# Editing a helical minibinder against a Dinoroseobacter acetyltransferase

An arginine stands out at the end of an alanine-rich stretch of helix in the target, a GCN5-related N-acetyltransferase from Dinoroseobacter. The starting design, a 70-residue minibinder, lays two helices against this stretch.

Target sequence: MTGPLPELRTARLHLRPLAPGDAAALARIAGHPKVAPNIFVATIPWPEVEAAALIARDTWRGTLGFRLAICLPEGRMIGSIGVSRQPHIFYFLDPDSWGRGYAREAVRAFADAVQTRFDLPVLGAEVFTDNPASGKVLKACGFARTGQSMATSRARLEPAPVFLYERRQPEKALS

Starting design: SPEAEYRRIKDQYEQLADDIKGVQEWLKSVPPDKTDSEEYKEYEKTFEALLKRFAEVGEELKEAEKRRKQ

Predicted starting complex, target first:
Amino acid sequence: MTGPLPELRTARLHLRPLAPGDAAALARIAGHPKVAPNIFVATIPWPEVEAAALIARDTWRGTLGFRLAICLPEGRMIGSIGVSRQPHIFYFLDPDSWGRGYAREAVRAFADAVQTRFDLPVLGAEVFTDNPASGKVLKACGFARTGQSMATSRARLEPAPVFLYERRQPEKALS
Amino acid sequence: SPEAEYRRIKDQYEQLADDIKGVQEWLKSVPPDKTDSEEYKEYEKTFEALLKRFAEVGEELKEAEKRRKQ
């Protein structure tokens, strides 16, 4: 992993700021029927103009509340990862890129960078209970399940149960 | 149900209002001497598209409101 936020490089991935030109790919990936119900922000289909608005909203400004593109080395965007002000992480990948360890690679690098950069003792996440694959990714990246709650997705008609996850920094330097 | 449909369209309408506000804030954050960039022009197009969509969903909301009151 190399580079400070908002740009990170891993063995196989480049995490970089989203740009307006990413709106079409972001809309296609997040609005995919296999993806949208597992995240909070997208409808099926998801209008490109709304994806463009999300990109503007979640621009890196040196603080929590931003999103990055997850890209392959040749530049193709395969998903996105971000962090809220709670702070909670959230991510998704194009279904065509599932099953290759990319989510685990991205989450580990991003969580490490975010917790270090912002000195966060705890980083949270929420995963719908009917999406166990995401739970496995989080556990592999040092998150532990801490509870349950209900959450709403724009791709679901009703609130649905989520597992709550936390990732703790083992040690923090005092200043 | 007519009530559920109304709520979905209302939520969409409110989301578009937030989206418009967010893009407008971004555009305002750009220094006046840097508004020639392709990025800025793309977000101006986004802003106009959001305003159009907002008006369209606003009309849909009026129709949904009529249906739920029957």
């Amino acid at each position: 992993m190399t580079g400070p936020l908002p740009e990170l490089r891993t063995a196989r991935l480049h995490l970089r700021p989203l740009a307006p030109g990413d709106a079409a790919a972001l809309a296609r990936i997040a609005g995919h029927p296999k993806v949208a119900p597992n995240i909070f922000v997208a409808t099926i289909p998801w209008p490109e103009v709304e994806a463009a608005a999300l990109i503007a909203r979640d621009t890196w400004r040196g603080t929590l509340g931003f999103r990055l593109a997850i890209c392959l080395p040749e530049g193709r965007m395969i998903g996105s990862i971000g962090v809220s002000r709670q702070p909670h992480i959230f991510y998704f990948l194009d279904p065509d890129s599932w099953g290759r360890g990319y989510a685990r690679e991205a989450v580990r690098a991003f969580a490490d960078a975010v917790q270090t950069r912002f000195d966060l003792p705890v980083l949270g996440a929420e995963v719908f209970t009917d999406n166990p694959a995401s739970g496995k990714v989080l556990k592999a990246c040092g998150f532990a399940r801490t509870g349950q709650s209900m959450a709403t997705s724009r791709a679901r008609l009703e609130p649905a149960p989520v597992f709550l996850y936390e990732r703790r920094q083992p040690e923090k330097a005092l200043s | 149900s007519p009530e559920a449909e109304y709520r979905r369209i209302k939520d969409q309408y409110e989301q578009l209002a937030d989206d418009i506000k967010g893009v407008q804030e971004w555009l305002k954050s750009v220094p006046p001497d840097k508004t020639d960039s392709e990025e800025y022009k793309e977000y101006e197009k986004t802003f106009e598209a959001l305003l159009k969509r907002f008006a369209e969903v606003g009309e849909e909301l009026k129709e949904a409101e009529k249906r739920r009151k029957q």

The arginine is Arg57, and the same target helix presents Val49, Glu50, Ala52, Ala53 and Ala56, with Pro20, Thr59, Arg61 and Arg154 around it. All structures and binding outcomes here are computed by a prediction model, not measured. Each design is compared with the parent sequence, the best one up to that point.

## D19V

D19V is predicted to be strongly deleterious. The binder's Asp19, on its first helix, rests on target Ala53, close to the like-charged Glu50. Valine removes that possible repulsion, yet the complex cannot be modelled confidently, suggesting that the carboxylate offers more than it costs.

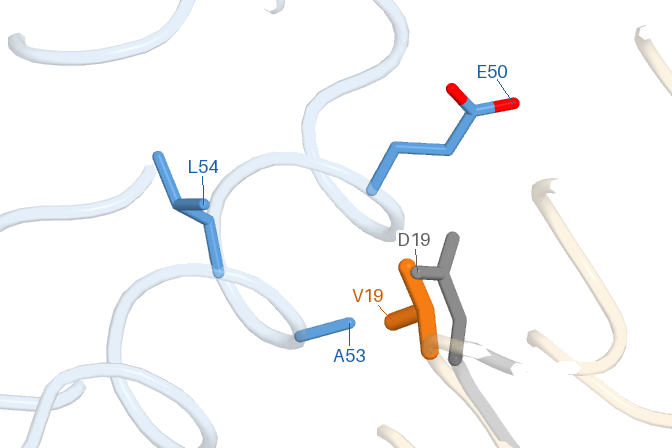
D19V overlaid on the parent pose near target Glu50, Ala53 and Leu54, with the old side chain gray, the new one orange and target residues blue. In every panel, a dashed line is a polar contact in that particular model; a bond that most other predictions lack is treated as absent in the text.

## Y43F

Y43F ranks better and becomes the parent sequence. Tyr43, on the binder's second helix, lies against target Pro20 and Ala56. Phenylalanine keeps these contacts and also reaches Ile55. This nonpolar patch probably suits a ring with no hydroxyl to bury.

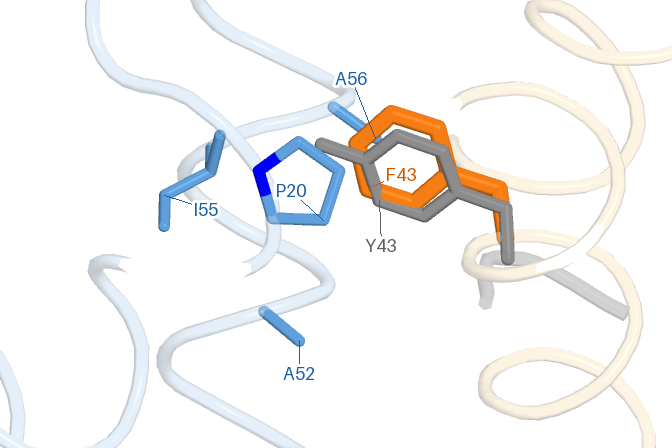
Y43F with target Pro20, Ala52, Ile55 and Ala56.

## D19N and R53K

Together, D19N and R53K give a large predicted loss. In the parent, binder Asp19 forms a salt bridge with target Arg57, and binder Arg53 forms another with target Glu50. Asparagine drops the negative charge, while lysine stays positive but changes reach and geometry. No reliable pose results, and the edits cannot be judged separately.

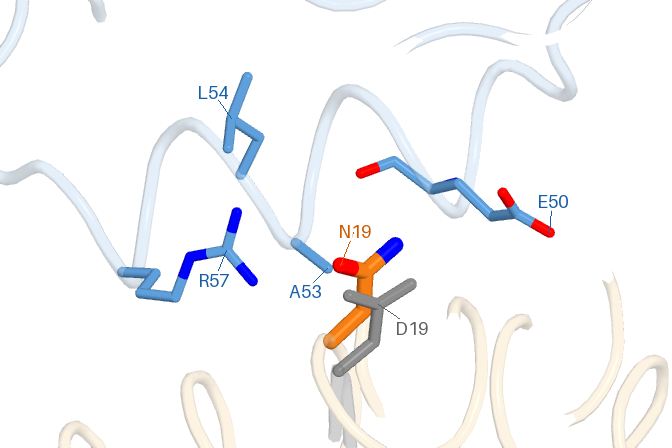
D19N overlaid on the parent pose, with target Glu50, Ala53, Leu54 and Arg57.

## Q15M and L16F

With Q15M and L16F, computed binding goes down sharply. On the binder's first helix, Gln15 lies against target Arg154 and Leu16 against Glu50. The edits remove a polar amide and add an aromatic ring beside charged residues. Either could be a poor match, but the model offers no dependable placement to show which.

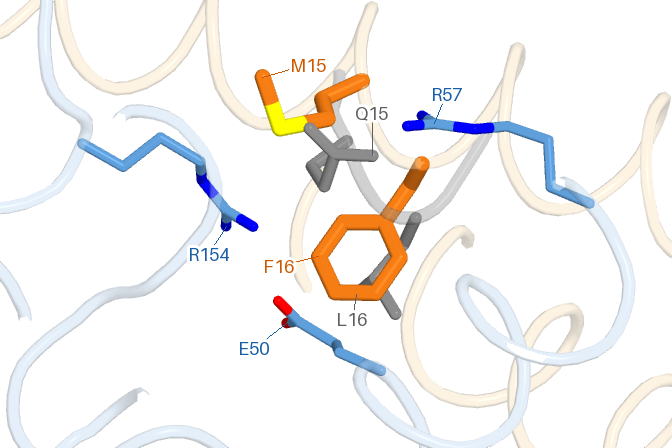
Q15M and L16F with target Glu50, Arg57 and Arg154.

## A49P

A49P ranks far worse. The binder's Ala49 only grazes the target's Val49, so it has little contact to lose. Proline lacks the backbone amide hydrogen that a helix needs, and distortion of the second helix may explain why the binder's position becomes uncertain.

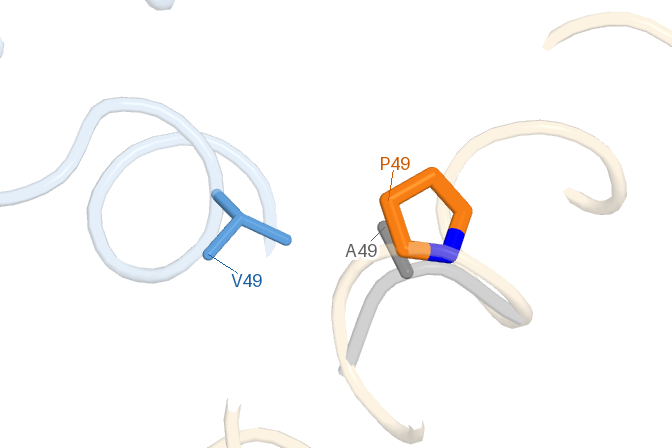
A49P overlaid on the parent pose beside target Val49.

## E42L and L50E

The design with E42L and L50E is a much poorer predicted binder, with no trustworthy pose. On the binder's second helix, Glu42 rests on target Pro20 and Leu50 on target Val49. Placing a charge against that valine is plausibly costly, although this design alone cannot separate the edits.

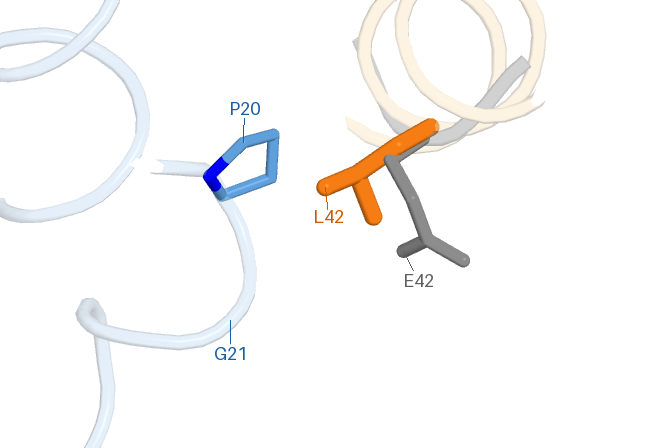
E42L overlaid on the parent pose near target Pro20 and Gly21.

## V23L

V23L brings a large predicted loss. Binder Val23, on the first helix, sits against target Ala53. So small a partner brings the helices close together, and leucine may be too long for the gap. The model no longer settles on a binding arrangement.

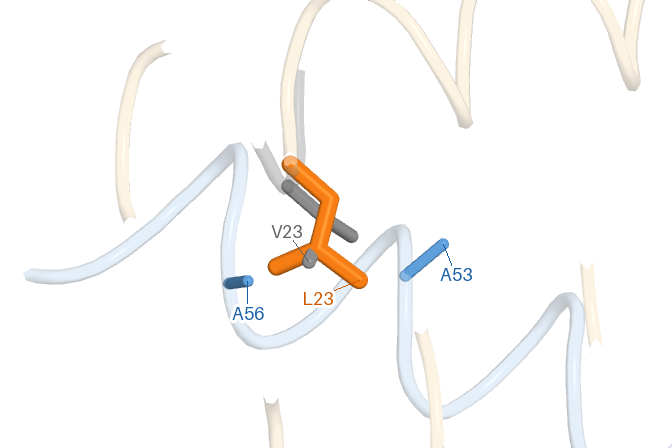
V23L with target Ala53 and Ala56.

## F43R and T46I

F43R with T46I is predicted to be highly deleterious. Binder Phe43 covers target Pro20, Ile55 and Ala56, while Thr46, a turn along, meets Ala52. Arginine brings charge to a nonpolar patch, and isoleucine adds bulk against an alanine. Either or both could account for the unresolved pose.

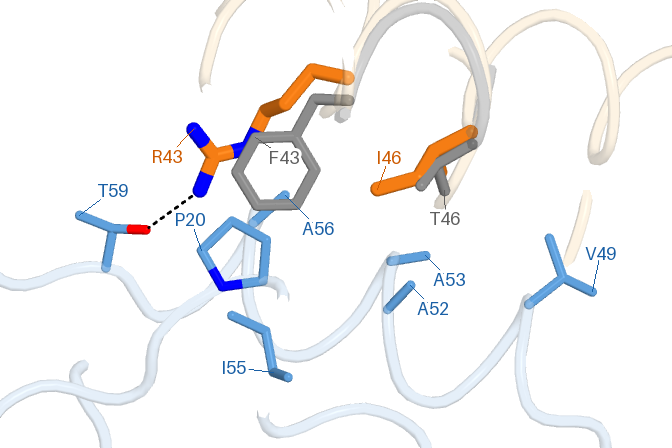
F43R and T46I with target Pro20, Ala52, Ile55 and Ala56.

## L50V

L50V ranks worse. Like the leucine it replaces, valine at binder position 50 touches target Val49. The contacts do not explain the loss, though a shorter side chain may fill the space less well, and valine is less favorable in a helix.

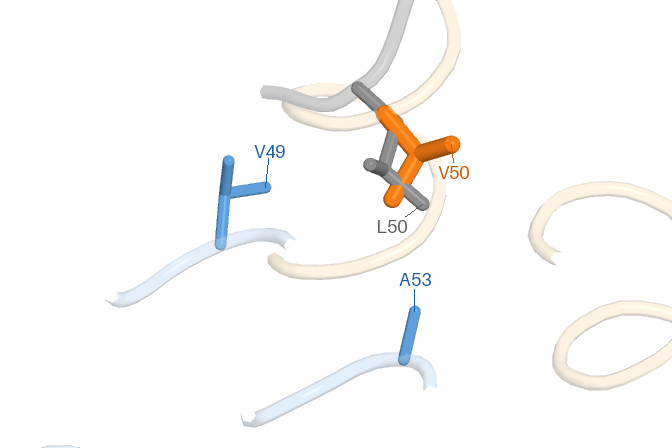
L50V with target Val49 and Ala53.

## E39R

Computed binding falls steeply with E39R. Glu39, early in the binder's second helix, leans on target Pro20. Arginine reverses the charge and lengthens the side chain, and the prediction loses confidence in the complex. The proline contact alone does not explain this.

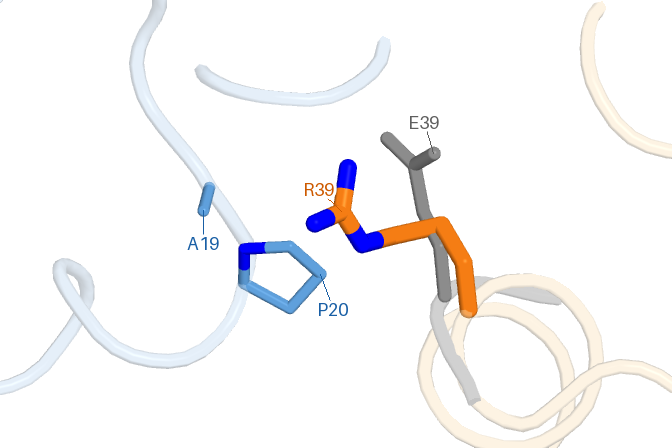
E39R overlaid on the parent pose near target Ala19 and Pro20.

## V23M

V23M is a far poorer predicted binder and yields no credible pose. Methionine is more flexible than leucine, but it too extends beyond the binder valine that rests on target Ala53. Together, V23L and V23M suggest that this position has little spare room.

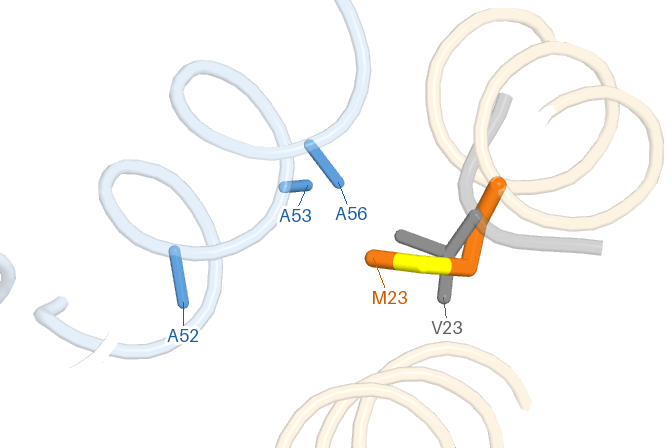
V23M with target Ala52, Ala53 and Ala56.

## E42L

On its own, E42L is predicted to be deleterious. Binder Leu42 lies against target Pro20 as the glutamate does, so the contacts leave the cause unclear. The loss is smaller than with L50E included, which implies that glutamate at binder position 50 adds a penalty of its own.

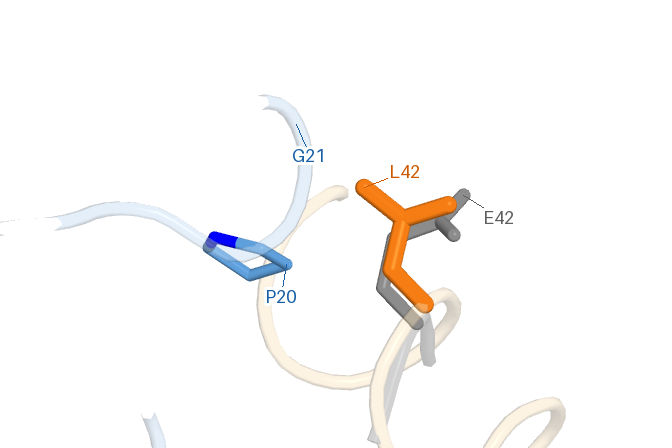
E42L with target Pro20 and Gly21.

## Q12A and W26V

Q12A with W26V gives a large predicted gain, and this design becomes the parent sequence. Both edits shrink side chains on the binder's first helix. Gln12 grazes target Arg154, and Ala12 lightly touches both Arg154 and Glu50. Trp26 rests on target Ala56, whereas Val26 only brushes Ala56, Arg57 and Arg61.

Elsewhere, binder Asp18 gains a salt bridge with target Arg57, Phe43 reaches Thr59, and Leu50 reaches Ala53, while binder Glu39 loses its packing against Pro20. Removing bulk may let the helices settle more closely onto the target, but neither edit can be credited alone.

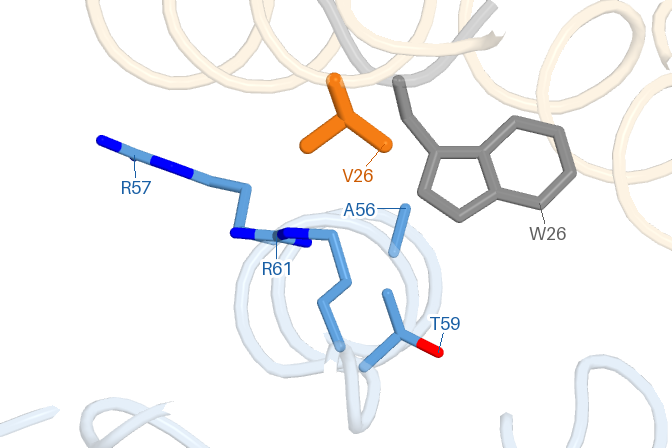
W26V with target Ala56, Arg57, Thr59 and Arg61.

## G22A

G22A ranks worse. Gly22, on the binder's first helix, scarcely meets target Arg57. Alanine presses against it, and binder Asp18 and Asp19 lose their salt bridges with that arginine. The added methyl group probably displaces Arg57, outweighing alanine's usual advantage in a helix.

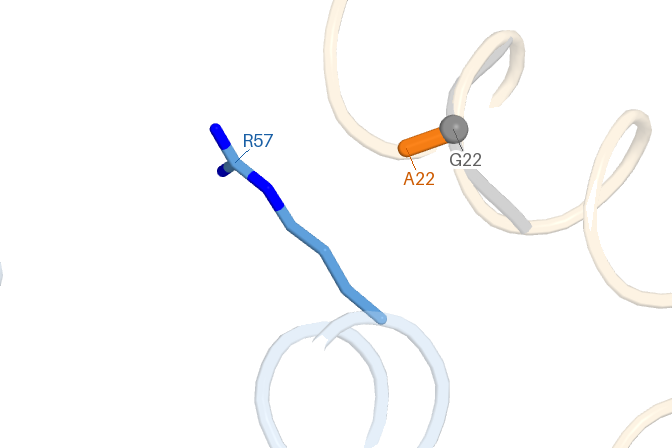
G22A beside target Arg57.

## A12T

A12T is predicted to be neutral, and the parent sequence stays. Threonine at binder position 12 skims target Glu50 and Arg154, as alanine does. Binder Arg53 loses its contact with target Val49, with no clear effect on the ranking.

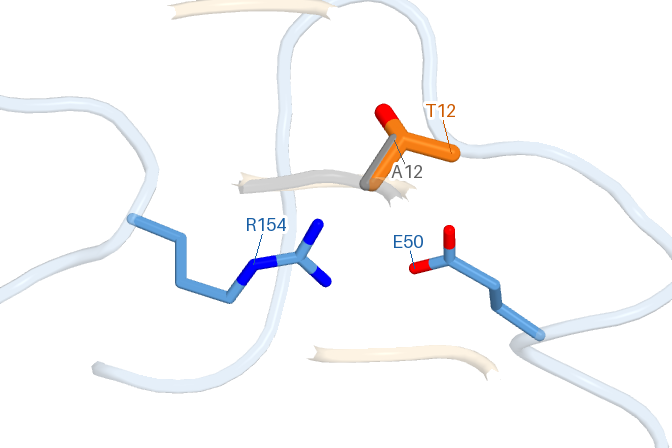
A12T with target Glu50 and Arg154.

## A12T and P32K

A12T combined with P32K ranks about level with the parent and is not carried forward. Thr12 makes the same light contacts with target Glu50 and Arg154. Position 32 lies in the binder's connecting loop, where neither proline nor lysine consistently meets the target, which fits the unchanged ranking.

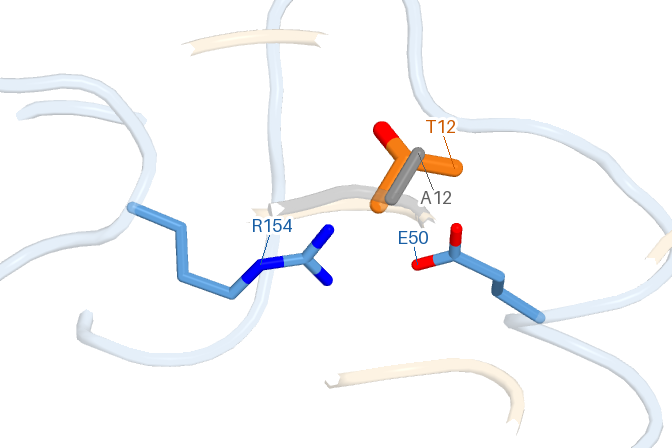
A12T in the design that also carries P32K, with target Glu50 and Arg154.

## The final design

The best design carries Q12A, W26V and Y43F. It ranks far better than the start, and its interface is predicted with confidence.

Final sequence: SPEAEYRRIKDAYEQLADDIKGVQEVLKSVPPDKTDSEEYKEFEKTFEALLKRFAEVGEELKEAEKRRKQ

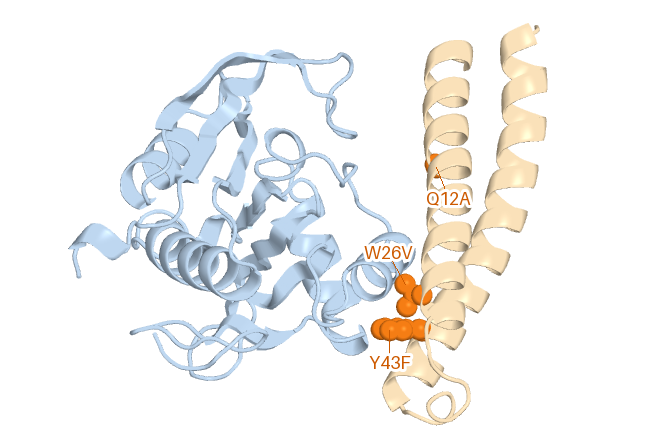
The final complex, with the target pale blue, the binder pale orange and side chains that differ from the start as orange spheres.

## What the predictions favor

The predictions favor close, nonpolar packing on the target's alanine-rich helix. Binder Phe43 covers Pro20, Ala56 and Thr59, and is preferred to tyrosine. Binder Val23 fits against Ala53 and Ala56, Thr46 meets Ala52, and Leu50 spans Val49 and Ala53, with binder Arg53 also lying on Val49. Position 23 appears to need a compact side chain, whereas position 50 favors leucine over a shorter or charged one.

Acidic binder residues meet the target's arginines. Asp18 and Asp19 pair with Arg57, and Gly22 appears to leave room for it. Asp11 pairs with Arg154, against which Gln15 also rests. On the second helix, the predictions favor keeping Glu39, which hydrogen-bonds to target Thr59 in the final model, and Glu42, beside target Pro20.

Smaller side chains at binder positions 12 and 26 are favored as a pair, with alanine or threonine serving at 12. The changes to avoid are added bulk at 22 or 23, removal of the acids at 19, 39 or 42, and proline within the second helix.